Side-chain variants of a minibinder against an ABM domain-containing protein

Target, an ABM domain-containing protein from Actinomycetota (possibly a single domain of it): MPPAFALSPGTSGTMASMFACSFIFRKKTYDEEFHRLDASIDAYAQSLDGYIGVDRWFSDDGKVQNSIYYWRDMDAVSVFARFPDHLEAKEKYAQWYEGYQIVISAVTASYGDGNIPHVTAGFNLR

Starting minibinder, 83 residues: NNMTPEEKAKELEKKLKKLRKKFKELKNETAVEIFDSLLKELKEAKEKGEEDPVEALRKAQAKYYQFLEQIIKNFEKKEKKKQ

Modelled complex:
């Protein structure tokens, strides 16, 4: 069934309220221009309606990074993915990245014991 | 569009300071560093005697200037929604 069926009046409480966009990349070089690019992407994300937060994870050697951006809705994810800064980053791909992978997910749940600060904690079930 | 180079520099400086303040309030220190760097480069272009300091900045940071313009547009849109 298409999602529109699930969105009929009276079903508002079952919709996902958060989405994740994982930008996973392997660094070719790590220099000041890369820092500025990465920071610019963060600032752009924060400028968009629907931005919740970002979480970053690194491989042991720091060469692979996963920047996970959290959003209130898929419209925000779509705008983030298509903006000119993403296109500029793709044009600079060979300078900074050996490769990348984008994974977009609907977040169905988050929970924890409160000992790991996280951008999703406000959405925790417990 | 028909602004003098001096008027363009004053307008950009004003916008960069406003964005810097906004991102400081949002506790995004990485973004604050970007705007501090851009303000410094704009100041240096003016002190160096560049005929058009904004254009000099645009050439030096061409890859990020369109990015900056989009950030400005987005926050101006948000400010209009609050009115």
């Amino acid at each position: 069934m298409p999602p529109a069926f699930a969105l009929s009046p009276g079903t508002s409480g079952t919709m996902a309220s958060m989405f994740a966009c994982s930008f996973i990349f392997r660094k070719k070089t790590y220099d000041e221009e890369f820092h500025r690019l990465d920071a610019s992407i963060d600032a752009y994300a924060q400028s968009l309606d629907g931005y919740i937060g970002v979480d970053r994870w690194f491989s042991d050697d720091g060469k692979v990074q996963n920047s996970i951006y959290y959003w209130r809705d898929m419209d925000a994810v779509s705008v983030f993915a298509r903006f000119p800064d993403h296109l500029e980053a793709k044009e600079k791909y060979a300078q900074w990245y050996e490769g990348y992978q984008i994974v977009i997910s609907a977040v169905t749940a988050s929970y924890g014991d409160g000992n790991i600060p996280h951008v999703t904690a406000g959405f925790n079930l417990r | 569009n028909n602004m003098t180079p001096e008027e363009k520099a004053k307008e950009l400086e004003k916008k960069l300071k406003k964005l810097r303040k906004k991102f400081k309030e949002l506790k995004n220190e990485t973004a604050v560093e970007i705007f501090d760097s851009l303000l410094k480069e704009l100041k240096e272009a003016k002190e160096k005697g560049e005929e058009d300091p904004v254009e000099a900045l645009r050439k030096a940071q061409a890859k990020y200037y369109q990015f900056l313009e989009q950030i400005i547009k987005n926050f101006e849109k948000k400010e209009k929604k609050k009115q």

The site centres on a helical stretch of the target from R36 to S47, followed by the loop residues L48 and D49, and extends to a second segment between F83 and W96. In the starting design, binder helix 2 lies against target R36, A39 and S40, while binder helix 4 runs from target E33 and W96, past Y44 and S47, to D49. All structures and binding outcomes described here come from computation, not from measurement. Each round applies one or more swaps to the working design, meaning the best binder so far, and is judged against it.

Round 1. With E41T, in binder helix 2, predicted binding is essentially unchanged. The glutamate only grazes target R36, and the shorter, uncharged threonine makes no lasting contact with the target. There appears to be little interaction to lose at this stage, and the working design keeps E41.

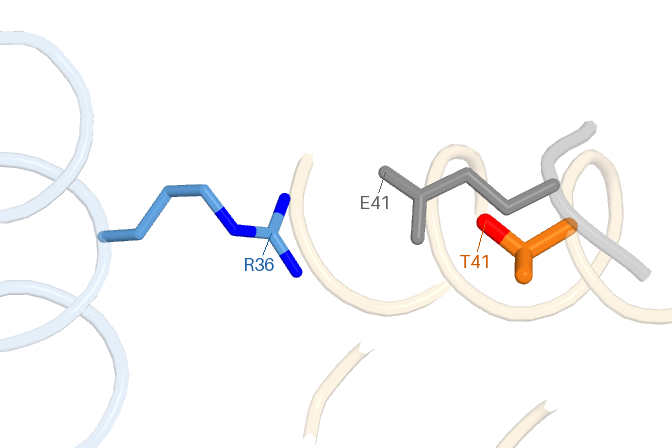
Binder swap E41T beside target R36, with the old side chain in gray, the new one in orange and target residues in blue. The close-ups each come from a single predicted structure, whose polar contacts are dashed; some don't hold up in repeat predictions, and the text doesn't count them.

Round 2. A31T, also in helix 2, leaves predicted binding about the same. The alanine makes only glancing contact with target A43. Threonine adds a branch and a hydroxyl, but the variant cannot be placed reliably on the target, so its contacts are unknown. A31 stays.

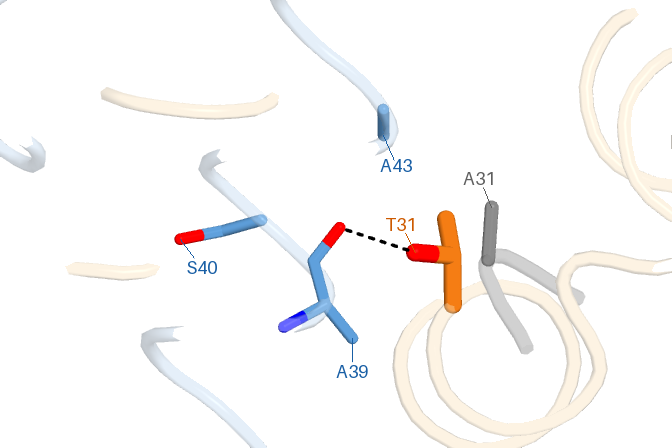
Binder swap A31T with target A39, S40 and A43.

Round 3. K63M, in helix 4, is predicted to boost binding greatly. The lysine rests against target E33 and W96 and forms a salt bridge with E33, but it also lies close to the like charge of target K92. Methionine gives up the salt bridge and settles among target L37, L87 and W96. Binder Q66, F67 and Q70 gain contacts with target L87, L37 and F83, respectively, while binder T30 leaves target A39. A neutral side chain probably suits this largely hydrophobic patch and relieves the repulsion. M63 is carried forward.

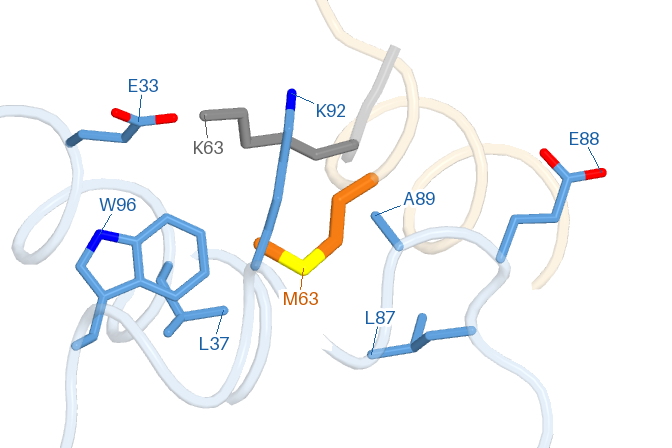
Binder swap K63M among target E33, L37, L87, K92 and W96.

Round 4. The N74H variant, altered further along helix 4, is predicted to bind far worse. The asparagine both hydrogen-bonds to target S47 and lies snugly against it. The histidine variant has no dependable bound arrangement, so it is only an inference that the larger ring cannot reproduce this close polar contact. N74 is retained.

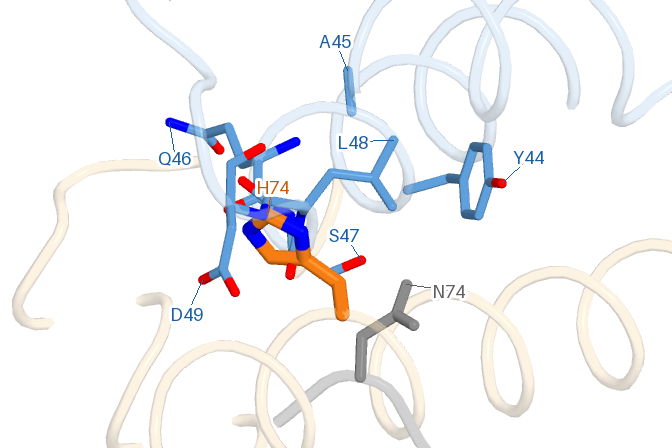
Binder swap N74H, superimposed on the working design's pose, with target residues Y44 to D49.

Round 5. Y64T, in helix 4, is computed to be favorable. The tyrosine hydrogen-bonds to the backbone of target E33 and leans on R36, whereas threonine merely brushes R36 and S40. Elsewhere, binder R58 gains a salt bridge with target E88, and binder M63 reaches target Y93. Removing the bulky ring may let the binder sit closer to the target's second segment, repaying the lost hydrogen bond. T64 joins the working design.

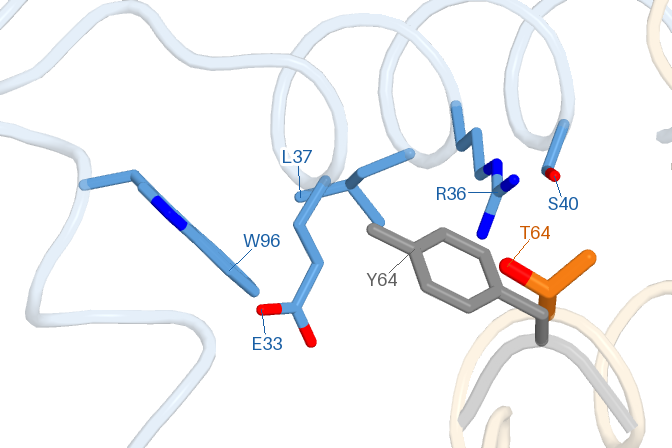
Binder swap Y64T with target E33, R36, L37, S40 and W96.

Round 6. With Q66R/N74Y, both in helix 4, predicted binding is sharply reduced. Binder Q66 lies against target L87 and E88 and hydrogen-bonds to the E88 backbone, while binder N74 bonds to target S47. Both amides give way to larger side chains, and the variant's position on the target is uncertain. The result echoes round 4, but the loss cannot be assigned to either swap alone. Neither is kept.

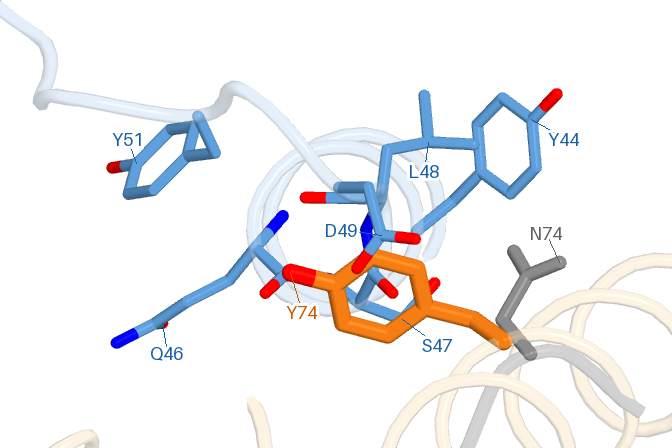
Binder swap N74Y, overlaid on the working design's pose, near target Y44, Q46, S47, L48, D49 and Y51.

Round 7. K78H, toward the end of helix 4, makes no appreciable difference to predicted binding. The lysine hydrogen-bonds to the backbone of target S47 and touches D49. Histidine preserves both interactions and adds a hydrogen bond to D49, with no evident benefit. Either polar side chain seems to serve here, and K78 remains.

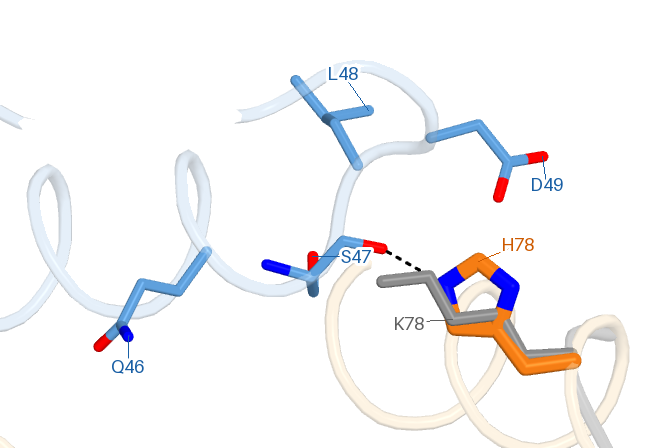
Binder swap K78H with target Q46, S47, L48 and D49.

Round 8. M63K, which restores the starting residue in helix 4, is predicted to diminish binding. Methionine now contacts target L87, A89, K92, Y93 and W96. Lysine holds only A89 and W96, and the salt bridge from binder R58 to target E88 disappears. As in round 3, a positive charge seems poorly suited to a nonpolar patch bordered by target K92. The working design keeps M63.

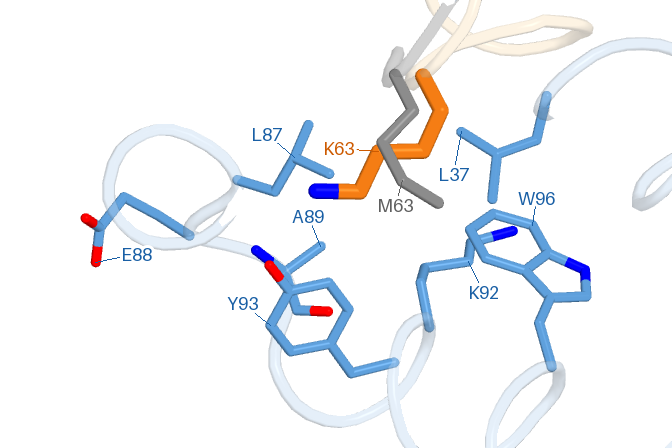
Binder swap M63K among target L87, A89, K92, Y93 and W96.

Round 9. N28F/I34P alters helix 2 and the loop before it, and the modelled interface deteriorates severely. Binder N28 hydrogen-bonds to target D42 and Q46, whereas phenylalanine can only rest against Q46. At binder position 34, contact shifts from target R36 and A39 to A39 and S40, and binder F35 newly meets target A43. Proline lacks the backbone NH that helps hold a helix together, so helix distortion, the lost loop hydrogen bonds or both could be responsible. The pair is dropped.

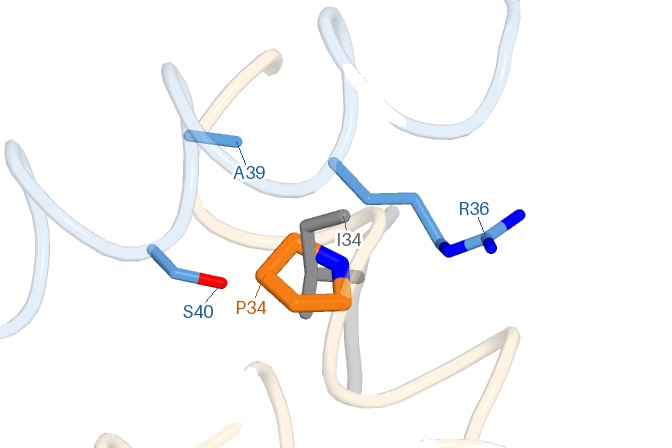
Binder swap I34P opposite target R36, A39 and S40.

Round 10. I71W, in helix 4, is computed to be strongly unfavorable. Isoleucine fits against target A43, Y44 and S47, while tryptophan trades S47 for S40. Binder I34 also slips from target R36 to S40, and binder M63 loses target Y93. These distant changes suggest that the indole is too large for the space between the helices and displaces the binder. I71 stays.

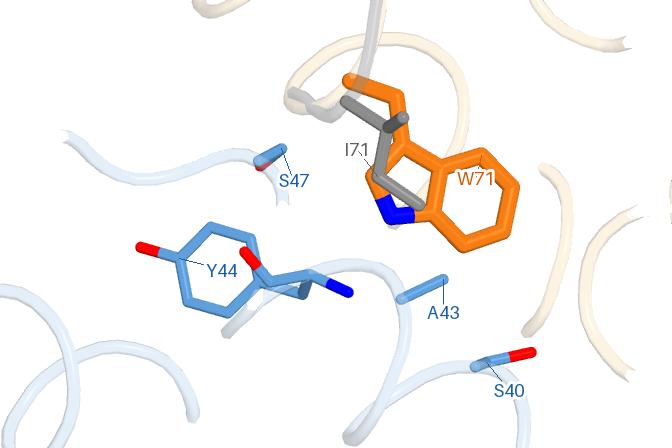
Binder swap I71W against target S40, A43, Y44 and S47.

Round 11. After K81Q, near the binder's C-terminus, predicted binding is effectively unchanged. The lysine's salt bridge with target D49 is replaced by a faint contact from glutamine. Ion pairs at the rim of an interface often contribute little because water competes for both charges, which may be the case here. The swap is not adopted.

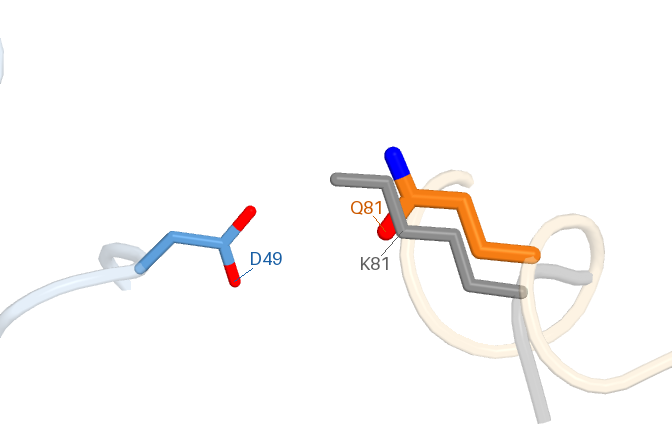
Binder swap K81Q next to target D49.

Round 12. The helix 4 variant I71Q/N74M is predicted to bind much worse. It puts a polar amide where isoleucine meets target A43, Y44 and S47, and a nonpolar chain where asparagine hydrogen-bonds to S47. No trustworthy placement emerges from which to read new contacts. Either change in polarity could be costly, and their effects are not separated. I71 and N74 are both retained.

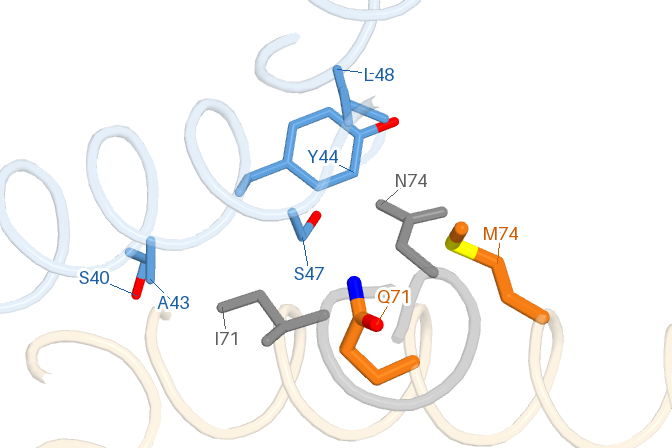
Binder swaps I71Q/N74M with target S40, A43, Y44, S47 and L48.

Round 13. With I34L/M63L, in helices 2 and 4, predicted binding is improved. Binder L34 keeps the isoleucine's contacts with target R36 and A39 and adds S40, and binder T30 regains target A39. Binder L63 holds target L87, A89, Y93 and W96, as methionine does, but no longer touches K92. Leucine keeps both positions hydrophobic and may simply fit better, although neither swap can be credited individually. Both enter the working design.

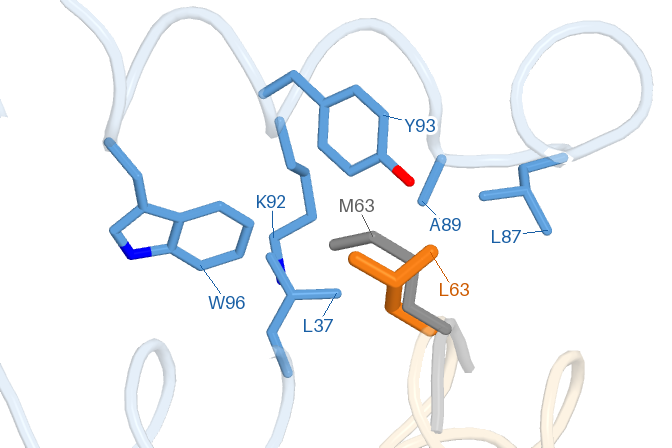
Binder swap M63L among target L37, L87, A89, K92, Y93 and W96.

Round 14. A62P, at the start of helix 4, is computed to be roughly neutral. Alanine has no persistent contact with the target, and proline only skims target K92. Proline is generally easier to accommodate in the first turn of a helix than further in, which may explain its tolerance here. A62 is kept.

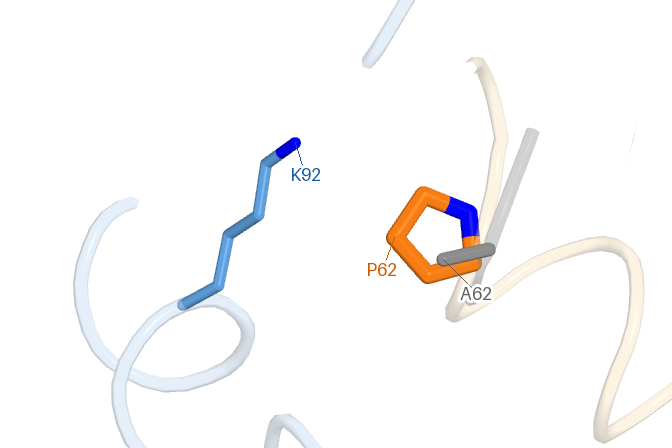
Binder swap A62P near target K92.

Round 15. The L26H variant, changed in helix 1, is predicted to bind about as well as the working design. Leucine lies against target Q46, and histidine loses that contact, while binder K78 gains a hydrogen bond to the Q46 backbone. The changes may offset each other, or both may be minor. L26 stays in place.

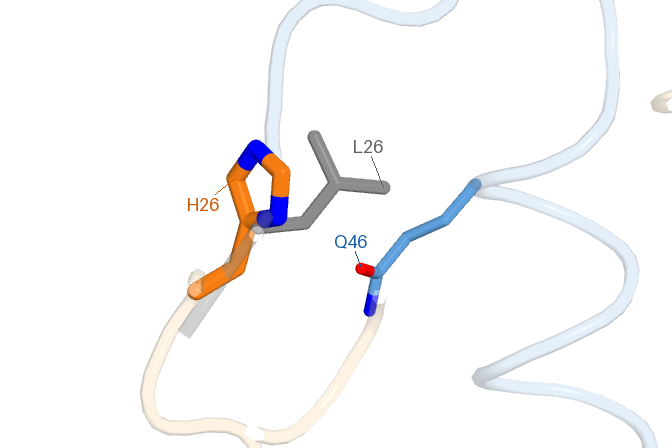
Binder swap L26H beside target Q46.

Round 16. F75S, in helix 4, has little effect on predicted binding. The phenyl ring touches target S47, whereas the small serine makes no consistent contact. Despite its size, the ring seems to add little against this polar part of the target. The working design continues with F75.

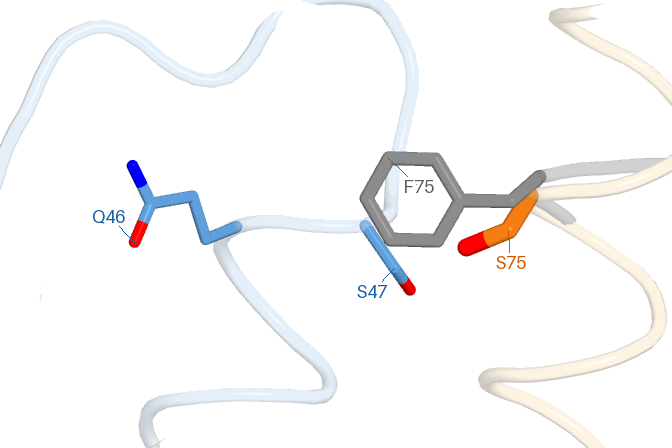
Binder swap F75S with target Q46 and S47.

Round 17. L34Y, in helix 2, is predicted to diminish binding. Tyrosine keeps the leucine's contacts with target A39 and S40 but not R36. Target R36 also loses its hydrogen bond with binder S37 and the salt bridge it now has with binder E41, and binder Q66 parts from target L87. New contacts, from binder F35 to target A43 and from binder T64 to target R36 and L37, evidently do not compensate. The large ring probably disturbs the polar network around R36, and L34 is retained.

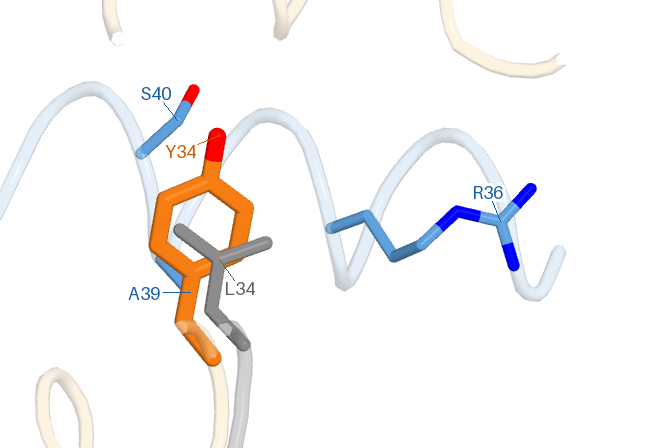
Binder swap L34Y opposite target R36, A39 and S40.

The best design overall is the one from round 13. It differs from the start by I34L/K63L/Y64T and is predicted to bind far better, with a confidently modelled interface.

Final minibinder: NNMTPEEKAKELEKKLKKLRKKFKELKNETAVELFDSLLKELKEAKEKGEEDPVEALRKAQALTYQFLEQIIKNFEKKEKKKQ

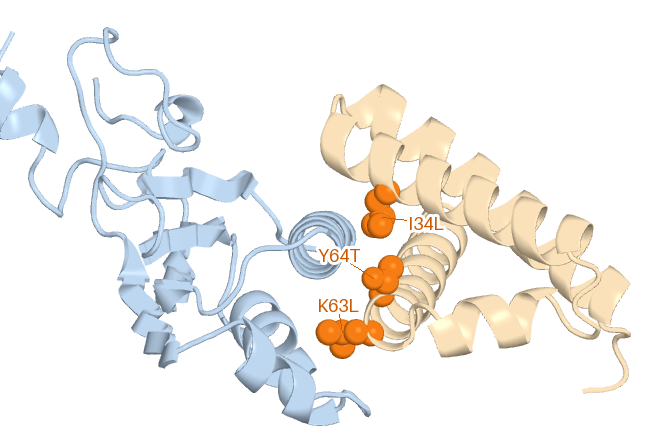
The whole final complex, with the target in pale blue, the binder in pale orange and side chains that differ from the start as orange spheres.

Against this target, the predictions favor a hydrophobic face on binder helix 4, flanked by compact polar side chains. The clearest preference is at binder position 63, for an uncharged, nonpolar residue such as leucine or methionine against target L87, A89, Y93 and W96. At binder position 71, isoleucine suits target A43, Y44 and S47, and at position 64, threonine is preferred to tyrosine. Binder F67 spreads across target L37, S40, I41, Y44, F83 and L87, though its importance is inferred from contacts alone. On helix 2, position 34 favors a medium-sized aliphatic residue.

Among the polar contacts, the predictions support keeping binder N74 for its hydrogen bond to target S47. Less directly, they support binder S37, E41 and Q61 around target R36, binder N28 at target D42 and Q46, and binder Q66 at the backbone of target E88. Binder positions 26, 31, 41, 62, 75, 78 and 81 each tolerate the one swap tried. The predictions disfavor lysine at binder position 63, large aromatic rings at 34, 64 and 71, and histidine at 74, as well as the pairs N28F/I34P, Q66R/N74Y and I71Q/N74M, whose individual swaps are untested.